# Side-chain substitutions in a minibinder against an anti-sigma factor antagonist

The target was an anti-sigma factor antagonist from Streptosporangiales.

Target sequence: MPGGSATTTMTTMIAQDGESERPRSLTLTSRVVDGITVIAVDGLLDATTREEFAEFLSQAGPALILDLAGVTFMDSRALGLIVHRWQTTLSSGGRFALIGVDYARARVIWITGLAERLPLHDSLEEALAALA

Starting binder sequence: SISEKKAEKYLDELIKKSKNLEKANFSFFYKFFLYLYEDDNDALADFPDKEVEKDPNKKYSKEELQKIQIYFILKVLEFLAKNGQEDVIEMLIS

Backbone model:
Amino acid sequence: MPGGSATTTMTTMIAQDGESERPRSLTLTSRVVDGITVIAVDGLLDATTREEFAEFLSQAGPALILDLAGVTFMDSRALGLIVHRWQTTLSSGGRFALIGVDYARARVIWITGLAERLPLHDSLEEALAALA
Amino acid sequence: SISEKKAEKYLDELIKKSKNLEKANFSFFYKFFLYLYEDDNDALADFPDKEVEKDPNKKYSKEELQKIQIYFILKVLEFLAKNGQEDVIEMLIS
Repeated sequence: MPGGSATTTMTTMIAQDGESERPRSLTLTSRVVDGITVIAVDGLLDATTREEFAEFLSQAGPALILDLAGVTFMDSRALGLIVHRWQTTLSSGGRFALIGVDYARARVIWITGLAERLPLHDSLEEALAALA
Repeated sequence: SISEKKAEKYLDELIKKSKNLEKANFSFFYKFFLYLYEDDNDALADFPDKEVEKDPNKKYSKEELQKIQIYFILKVLEFLAKNGQEDVIEMLIS
């Protein structure tokens, strides 16, 4: 069986209190490409989704590409979680990359100088090549 | 103010510990975001967005960014000094 092709979807739902047909606030998907875990994040990264996002990231292997193109909102604590995953990866000799981060939506990364050190790539293809 | 003077002294200490200003700024913000991940200081979590969010399409030169970074560091240190949180200051500038 292909161990590297599993897609994991975690859907964050507000509890059904009355009329819970509400759309999901966070969707996390995972797949493995050439031994590298690619996690796509769609929706909100805030206090209501932080625990689920952290748990999902903790299950990723030692080579991770985090795709933030679908993120609609990210608070500073979510950025802190991403920085923590990066630190953990560096400490263990793993590999880490970010894609889907643009200036207009994530200016804090540039303003604080993190962009100069974070492994940002313009595309999945570039990130895969860098981590190969 | 007294808190401003303390913040300036802590910033000088940070720069002295780092080889240069660029490394000092990165070191501070790296630890700052790690701290935000681990702690419940909501007032600090708002600092980056409150101080520079003016025009989402504005781009900054490297020199402009360094000045903005220094300003943010001083405001964070001043806030922490004003609130007696020297242990957090020491961690951020370590």

All structures and outcomes reported here are computed predictions, plausible but untested by experiment.

## Round 1: p.Lys23Glu and p.Asp39Thr

Together, the binder mutations p.Lys23Glu and p.Asp39Thr were expected to enhance affinity over the start, and this variant became the incumbent. In helix 2, Lys23 had only grazed the similarly charged target Arg117, whereas Glu23 formed a salt bridge with it. Loop residue 39 kept its backbone hydrogen bond to target Arg77, and binder Asp55 and Pro56 gained backbone bonds to target Arg107. Charge complementarity was a plausible cause, although neither mutation was tested alone.

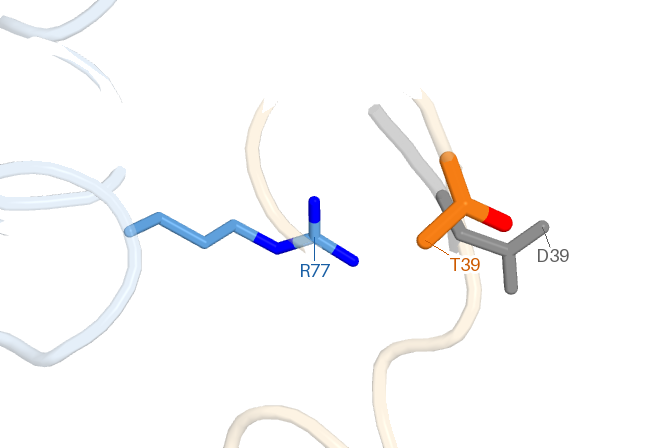
The p.Asp39Thr site, with the old side chain in gray, the new one in orange and target Arg77 in blue. Only one of the repeated predictions is pictured each time, with dashes for its possible hydrogen bonds; the text goes by what most predictions agree on, which may be fewer bonds.

## Round 2: p.Asp55Ile

With p.Asp55Ile, the design was predicted to bind more tightly and replaced the incumbent. This loop residue retained its backbone hydrogen bond to target Arg107 and now also rested against target Ile111. An aliphatic side chain probably suited that hydrophobic neighbor better than a carboxylate did.

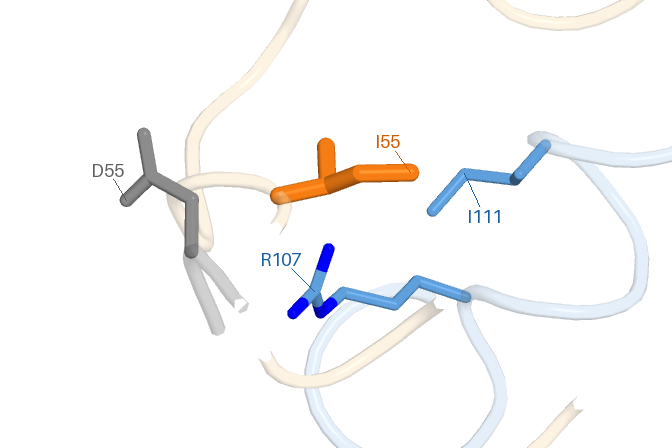
Mutation p.Asp55Ile beside target Arg107 and Ile111.

## Round 3: p.Phe33Gln

Predicted affinity was essentially unchanged by p.Phe33Gln, and the incumbent stood. From helix 2, Phe33 had covered target Ser76, Leu79, Gly80, Val83, Thr112 and Leu114. Glutamine kept the packing against Leu79 and Val83 and hydrogen-bonded to the Ser76 backbone, which may have offset the lost nonpolar contact.

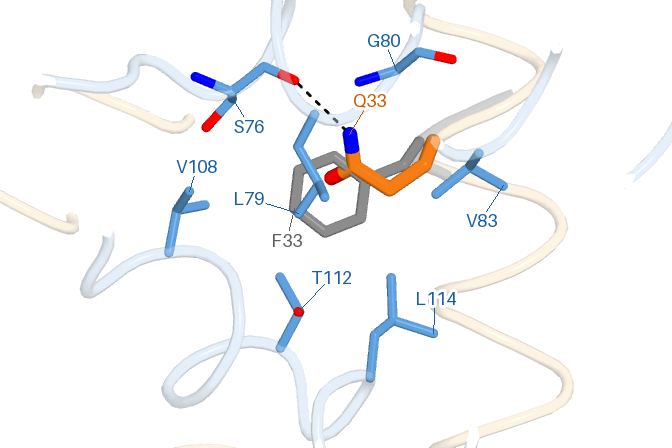
Mutation p.Phe33Gln among target Ser76, Leu79, Gly80, Val83, Val108, Thr112 and Leu114.

## Round 4: p.Glu23Asp

The p.Glu23Asp variant was an equivalent predicted binder and was not retained. The shorter acid still formed the salt bridge with target Arg117, which also paired with binder Glu22. Charge therefore seemed to matter more than reach at this position.

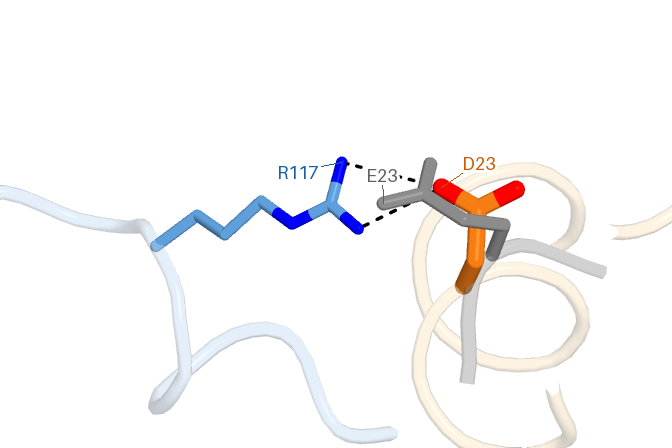
Mutation p.Glu23Asp with target Arg117.

## Round 5: p.Val52Ile

No appreciable change in affinity was expected from p.Val52Ile, so valine stayed. In helix 3, Val52 had lain against target Arg107, Val108 and Ile111. Isoleucine preserved the backbone hydrogen bond to Arg107 but packed only against Val108, so its extra carbon brought no new partner.

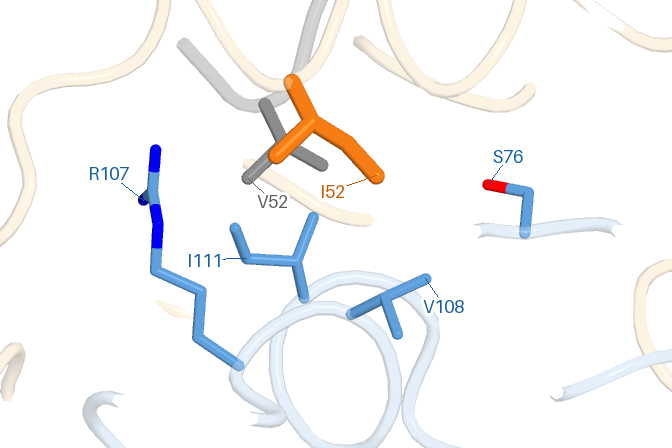
Target Ser76, Arg107, Val108 and Ile111 around p.Val52Ile.

## Round 6: p.Pro56Gln and p.Tyr60Trp

A variant combining the loop mutations p.Pro56Gln and p.Tyr60Trp was predicted to bind about as tightly as the incumbent and was set aside. Gln56 made a backbone hydrogen bond to target Arg107, which proline had only brushed in the incumbent. Trp60, like the tyrosine before it, scarcely reached target Tyr103.

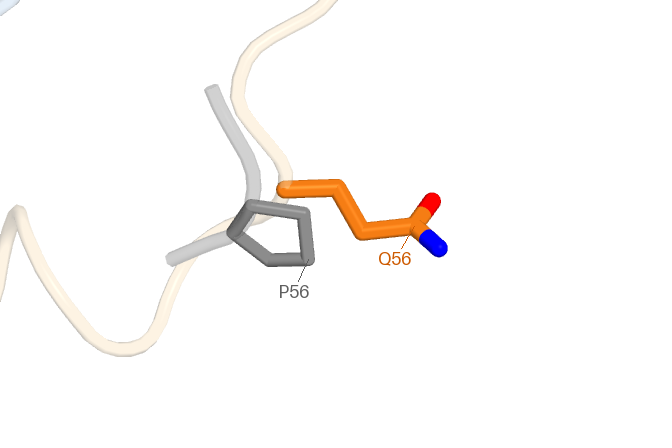
Mutation p.Pro56Gln, with no target residue near enough to be drawn.

## Round 7: p.Phe26Arg

Introducing p.Phe26Arg into helix 2 gave a poorer predicted binder, which was rejected. Phe26 had nestled against target Trp86, Leu114 and Arg117. Arginine lay along target Glu116 and Arg117 instead, leaving the two hydrophobic residues, and the salt bridge from binder Glu23 disappeared. Lost ring packing and a positive charge beside Arg117 may both have contributed.

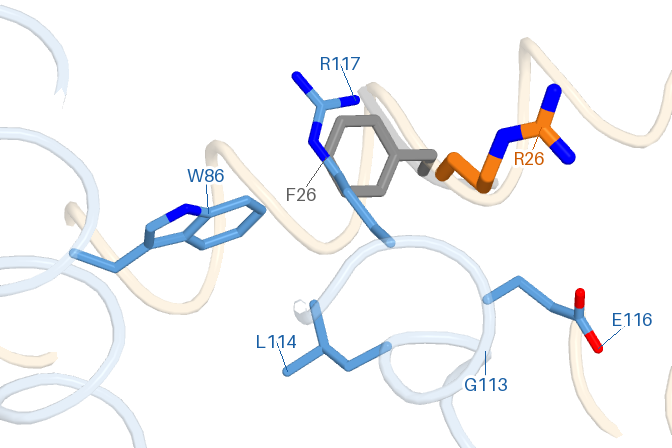
Mutation p.Phe26Arg with target Trp86, Gly113, Leu114, Glu116 and Arg117.

## Round 8: p.Phe26Glu and p.Phe29Leu

The pair p.Phe26Glu and p.Phe29Leu was expected to reduce affinity sharply and was discarded. Glu26 lost contact with target Trp86 and Leu114 and placed its negative charge near target Glu116, while binder Glu23 again lost its salt bridge. One helical turn along, Leu29 touched target Thr112 as phenylalanine had. The contacts pointed toward position 26, but a cost from the smaller residue at 29 could not be excluded.

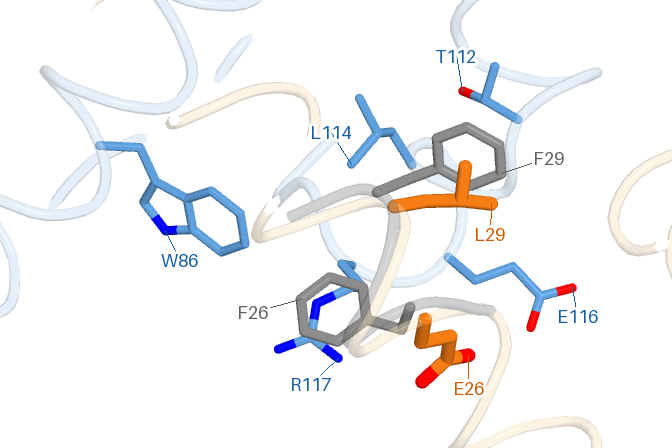
Mutations p.Phe26Glu and p.Phe29Leu with target Trp86, Thr112, Leu114, Glu116 and Arg117.

## Round 9: p.Phe26Gln

The p.Phe26Gln variant was predicted to bind more weakly, leaving the incumbent in place. A backbone hydrogen bond to target Arg117 replaced the ring's packing, and binder Glu23 no longer paired with that arginine. Because glutamine is neutral, an unfavorable charge could not explain every setback at position 26. Losing contact with target Trp86 and Leu114 was a likelier common cause.

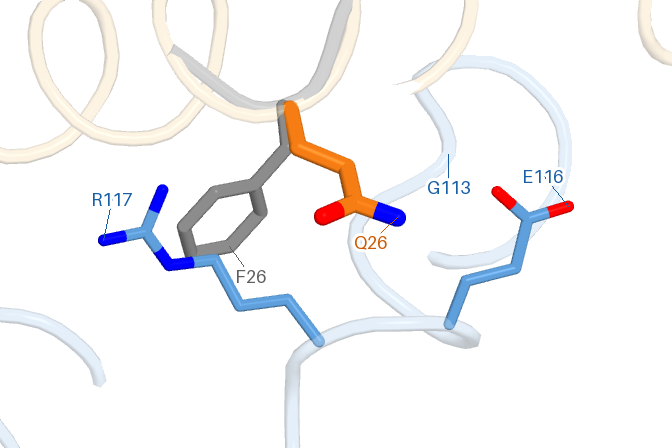
Mutation p.Phe26Gln near target Gly113, Glu116 and Arg117, with the old binder superimposed on the new pose.

## Round 10: p.Phe26Tyr and p.Phe72Leu

Combining p.Phe26Tyr with p.Phe72Leu left predicted affinity about level, and neither was kept. Tyr26 preserved the contacts with target Trp86, Leu114 and Arg117, consistent with a preference for an aromatic ring. In helix 4, Leu72 largely withdrew from target Ile111, but binder Tyr60 and Gln69 gained contacts with that residue, possibly compensating.

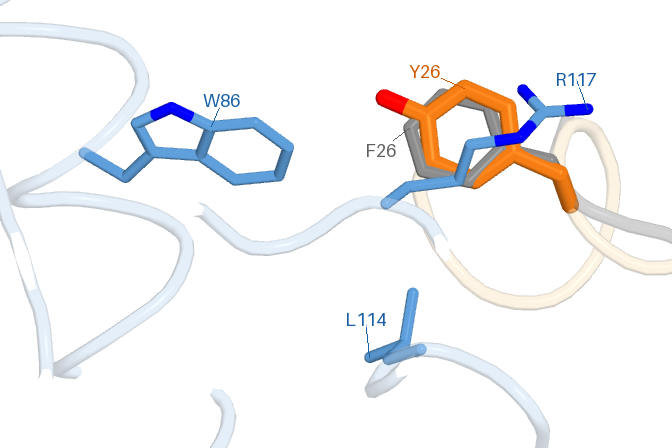
Target Trp86, Leu114 and Arg117 around p.Phe26Tyr.

## Round 11: p.Asp49Asn

Mutation p.Asp49Asn was expected neither to enhance nor to reduce affinity and was not adopted. In helix 3, Asp49 had hydrogen-bonded to the side chain and backbone of target Ser76 while sitting close to the negatively charged target Asp75. Asparagine removed the like-charge pairing but made only glancing contacts, so the two effects may have cancelled.

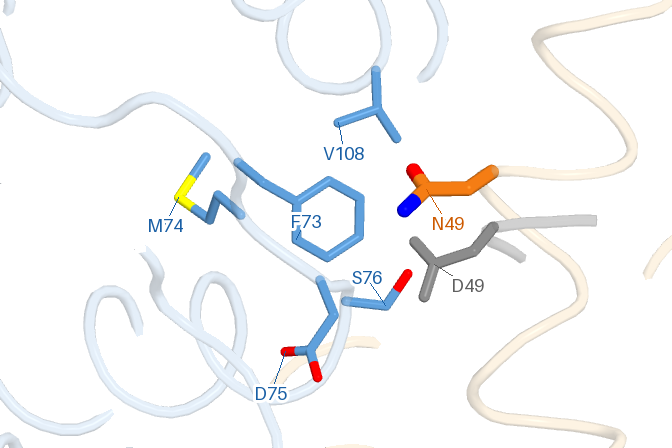
Mutation p.Asp49Asn with target Phe73, Met74, Asp75, Ser76 and Val108.

## Round 12: p.Val52Thr

With p.Val52Thr, the design was a comparable predicted binder, and the incumbent remained. Threonine, similar to valine in shape but more polar, kept the contacts with target Arg107 and Ile111 and lost the one with Val108. As in round 5, partial coverage of this patch appeared sufficient.

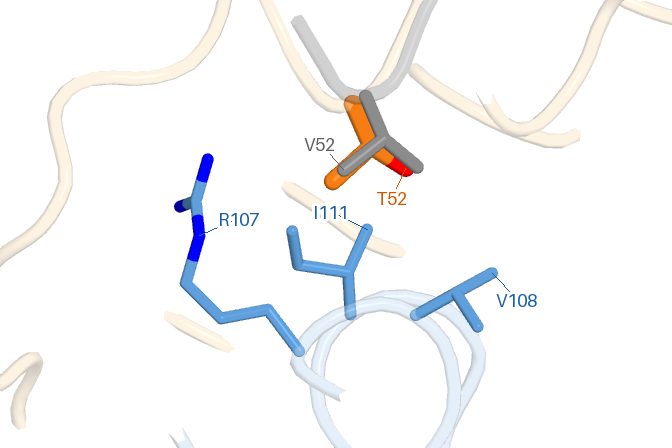
Mutation p.Val52Thr beside target Arg107, Val108 and Ile111.

## Round 13: p.Tyr37Trp

The helix 2 mutation p.Tyr37Trp made little difference to predicted affinity and was dropped. The larger ring retained tyrosine's contacts with target Gly80, Leu81 and His84 and extended to target Arg50 and Ala54. The contacts did not explain why this wider footprint brought no benefit.

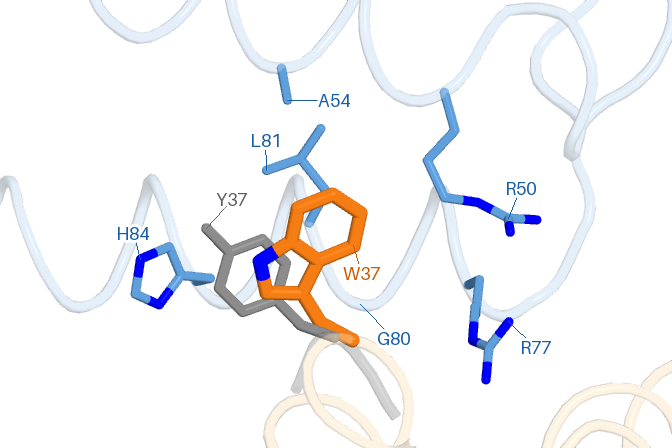
Target Arg50, Ala54, Arg77, Gly80, Leu81 and His84 around p.Tyr37Trp.

## Round 14: p.Tyr30Thr and p.Ile55Gly

The variant carrying p.Tyr30Thr and p.Ile55Gly was predicted to bind far more weakly and was rejected. In helix 2, Tyr30 had leaned on target Val83, Trp86 and Gln87, whereas the short threonine hardly reached the surface. Gly55 kept the backbone hydrogen bond to target Arg107 but had no side chain to meet target Ile111, and may have loosened the loop. Both mutations removed packing, and their effects could not be separated.

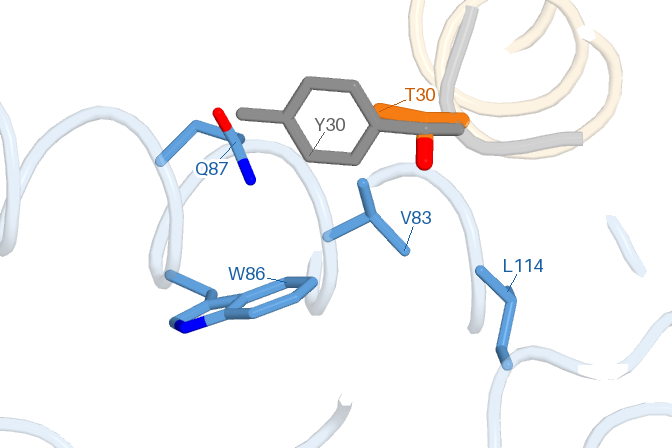
Mutation p.Tyr30Thr with target Val83, Trp86, Gln87 and Leu114.

## Round 15: p.Tyr30Leu and p.Gln69Arg

Expected affinity held steady under p.Tyr30Leu and p.Gln69Arg, which were not carried forward. Of tyrosine's partners, Leu30 retained only target Gln87. In helix 4, Arg69 kept glutamine's contacts with target Trp110, Thr112 and Gly113, adding a hydrogen bond to the Ile111 backbone and a salt bridge with Glu116. A gain there may have balanced a loss at position 30, or both mutations may have been nearly neutral.

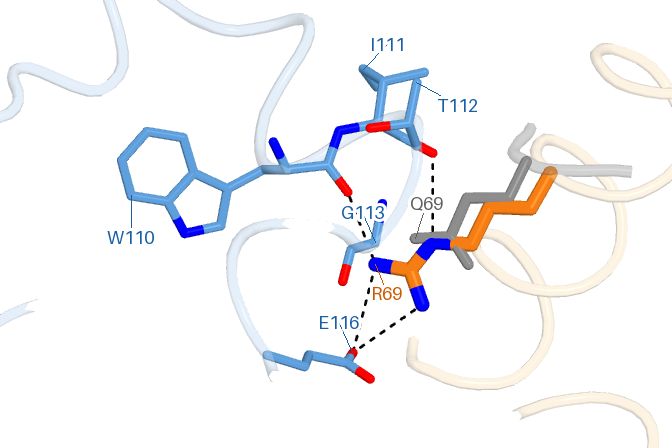
Mutation p.Gln69Arg with target Trp110, Ile111, Thr112, Gly113 and Glu116.

## Round 16: p.Leu34Ile

The p.Leu34Ile variant was predicted to bind much like the incumbent and did not displace it. Both isomers reached from helix 2 to target Val83, His84 and Gln87, suggesting that this surface accepted either branching pattern.

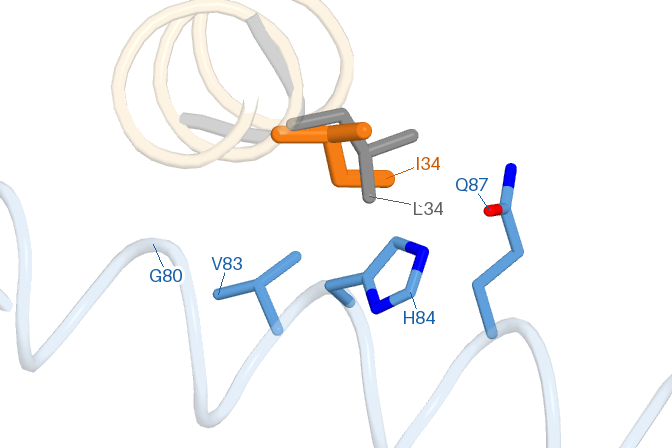
Target Gly80, Val83, His84 and Gln87 around p.Leu34Ile.

## Round 17: p.Asn57Glu

Mutation p.Asn57Glu yielded neither a better nor a poorer predicted binder and was set aside. This loop position lay against target Arg107 before and after. Despite the complementary charge, no salt bridge appeared, which may explain the lack of benefit.

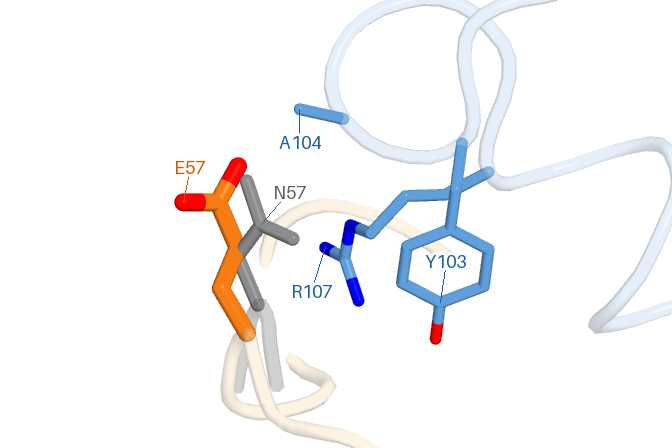
Mutation p.Asn57Glu near target Tyr103, Ala104 and Arg107.

## Round 18: p.Lys59Met

Little effect on affinity was expected from p.Lys59Met, and the incumbent was kept. Methionine settled against target Tyr103, which lysine had only skimmed, while binder Asn25 lost its hydrogen bond to the backbone of target Thr112. The added loop contact apparently offered no net advantage.

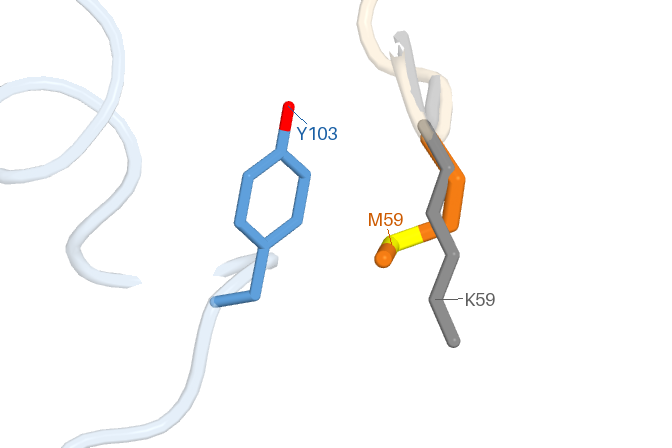
Mutation p.Lys59Met beside target Tyr103.

## The final design and the target's preferences

The best design overall was the incumbent from round 2, carrying p.Lys23Glu, p.Asp39Thr and p.Asp55Ile. It was predicted to bind far more tightly than the start, with a confidently modelled interface.

Final binder sequence: SISEKKAEKYLDELIKKSKNLEEANFSFFYKFFLYLYETDNDALADFPDKEVEKIPNKKYSKEELQKIQIYFILKVLEFLAKNGQEDVIEMLIS

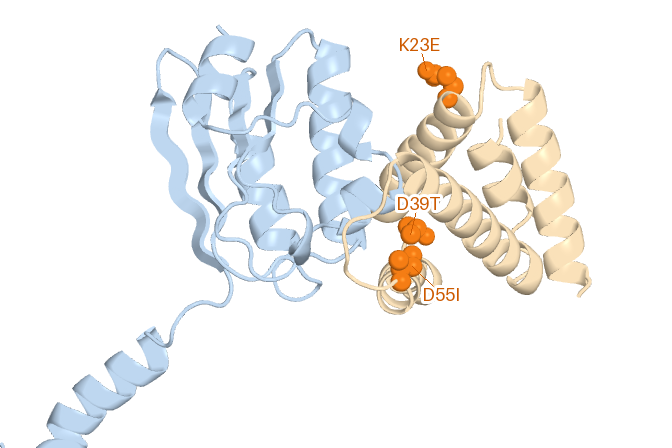
The final complex, with the target in pale blue, the binder in pale orange and side chains that differ from the start as orange spheres.

The predictions favored a largely hydrophobic face on binder helix 2, formed by positions 26, 29, 30, 33, 34 and 37. The clearest preference was for an aromatic ring at 26, against target Trp86 and Leu114. A bulky residue also seemed preferable at 30, although that evidence came only from paired mutations. Beside this face, an acid of either length at 23 complemented target Arg117.

A second patch centered on target Ile111, where isoleucine was favored at binder position 55, alongside the binder's nonpolar Val52, Ile68 and Phe72. Binder Thr39, Asp42 and Asp49 supplied polar contacts to target Ser76 and Arg77. Binder positions 33, 34, 37, 49, 52, 57 and 59 tolerated the substitutions tried, without predicted gain.

The predictions argued against charged or amide side chains at 26 and aspartate at 55. Less directly, they also disfavored lysine at 23, and they strongly disfavored shrinking positions 30 and 55 together.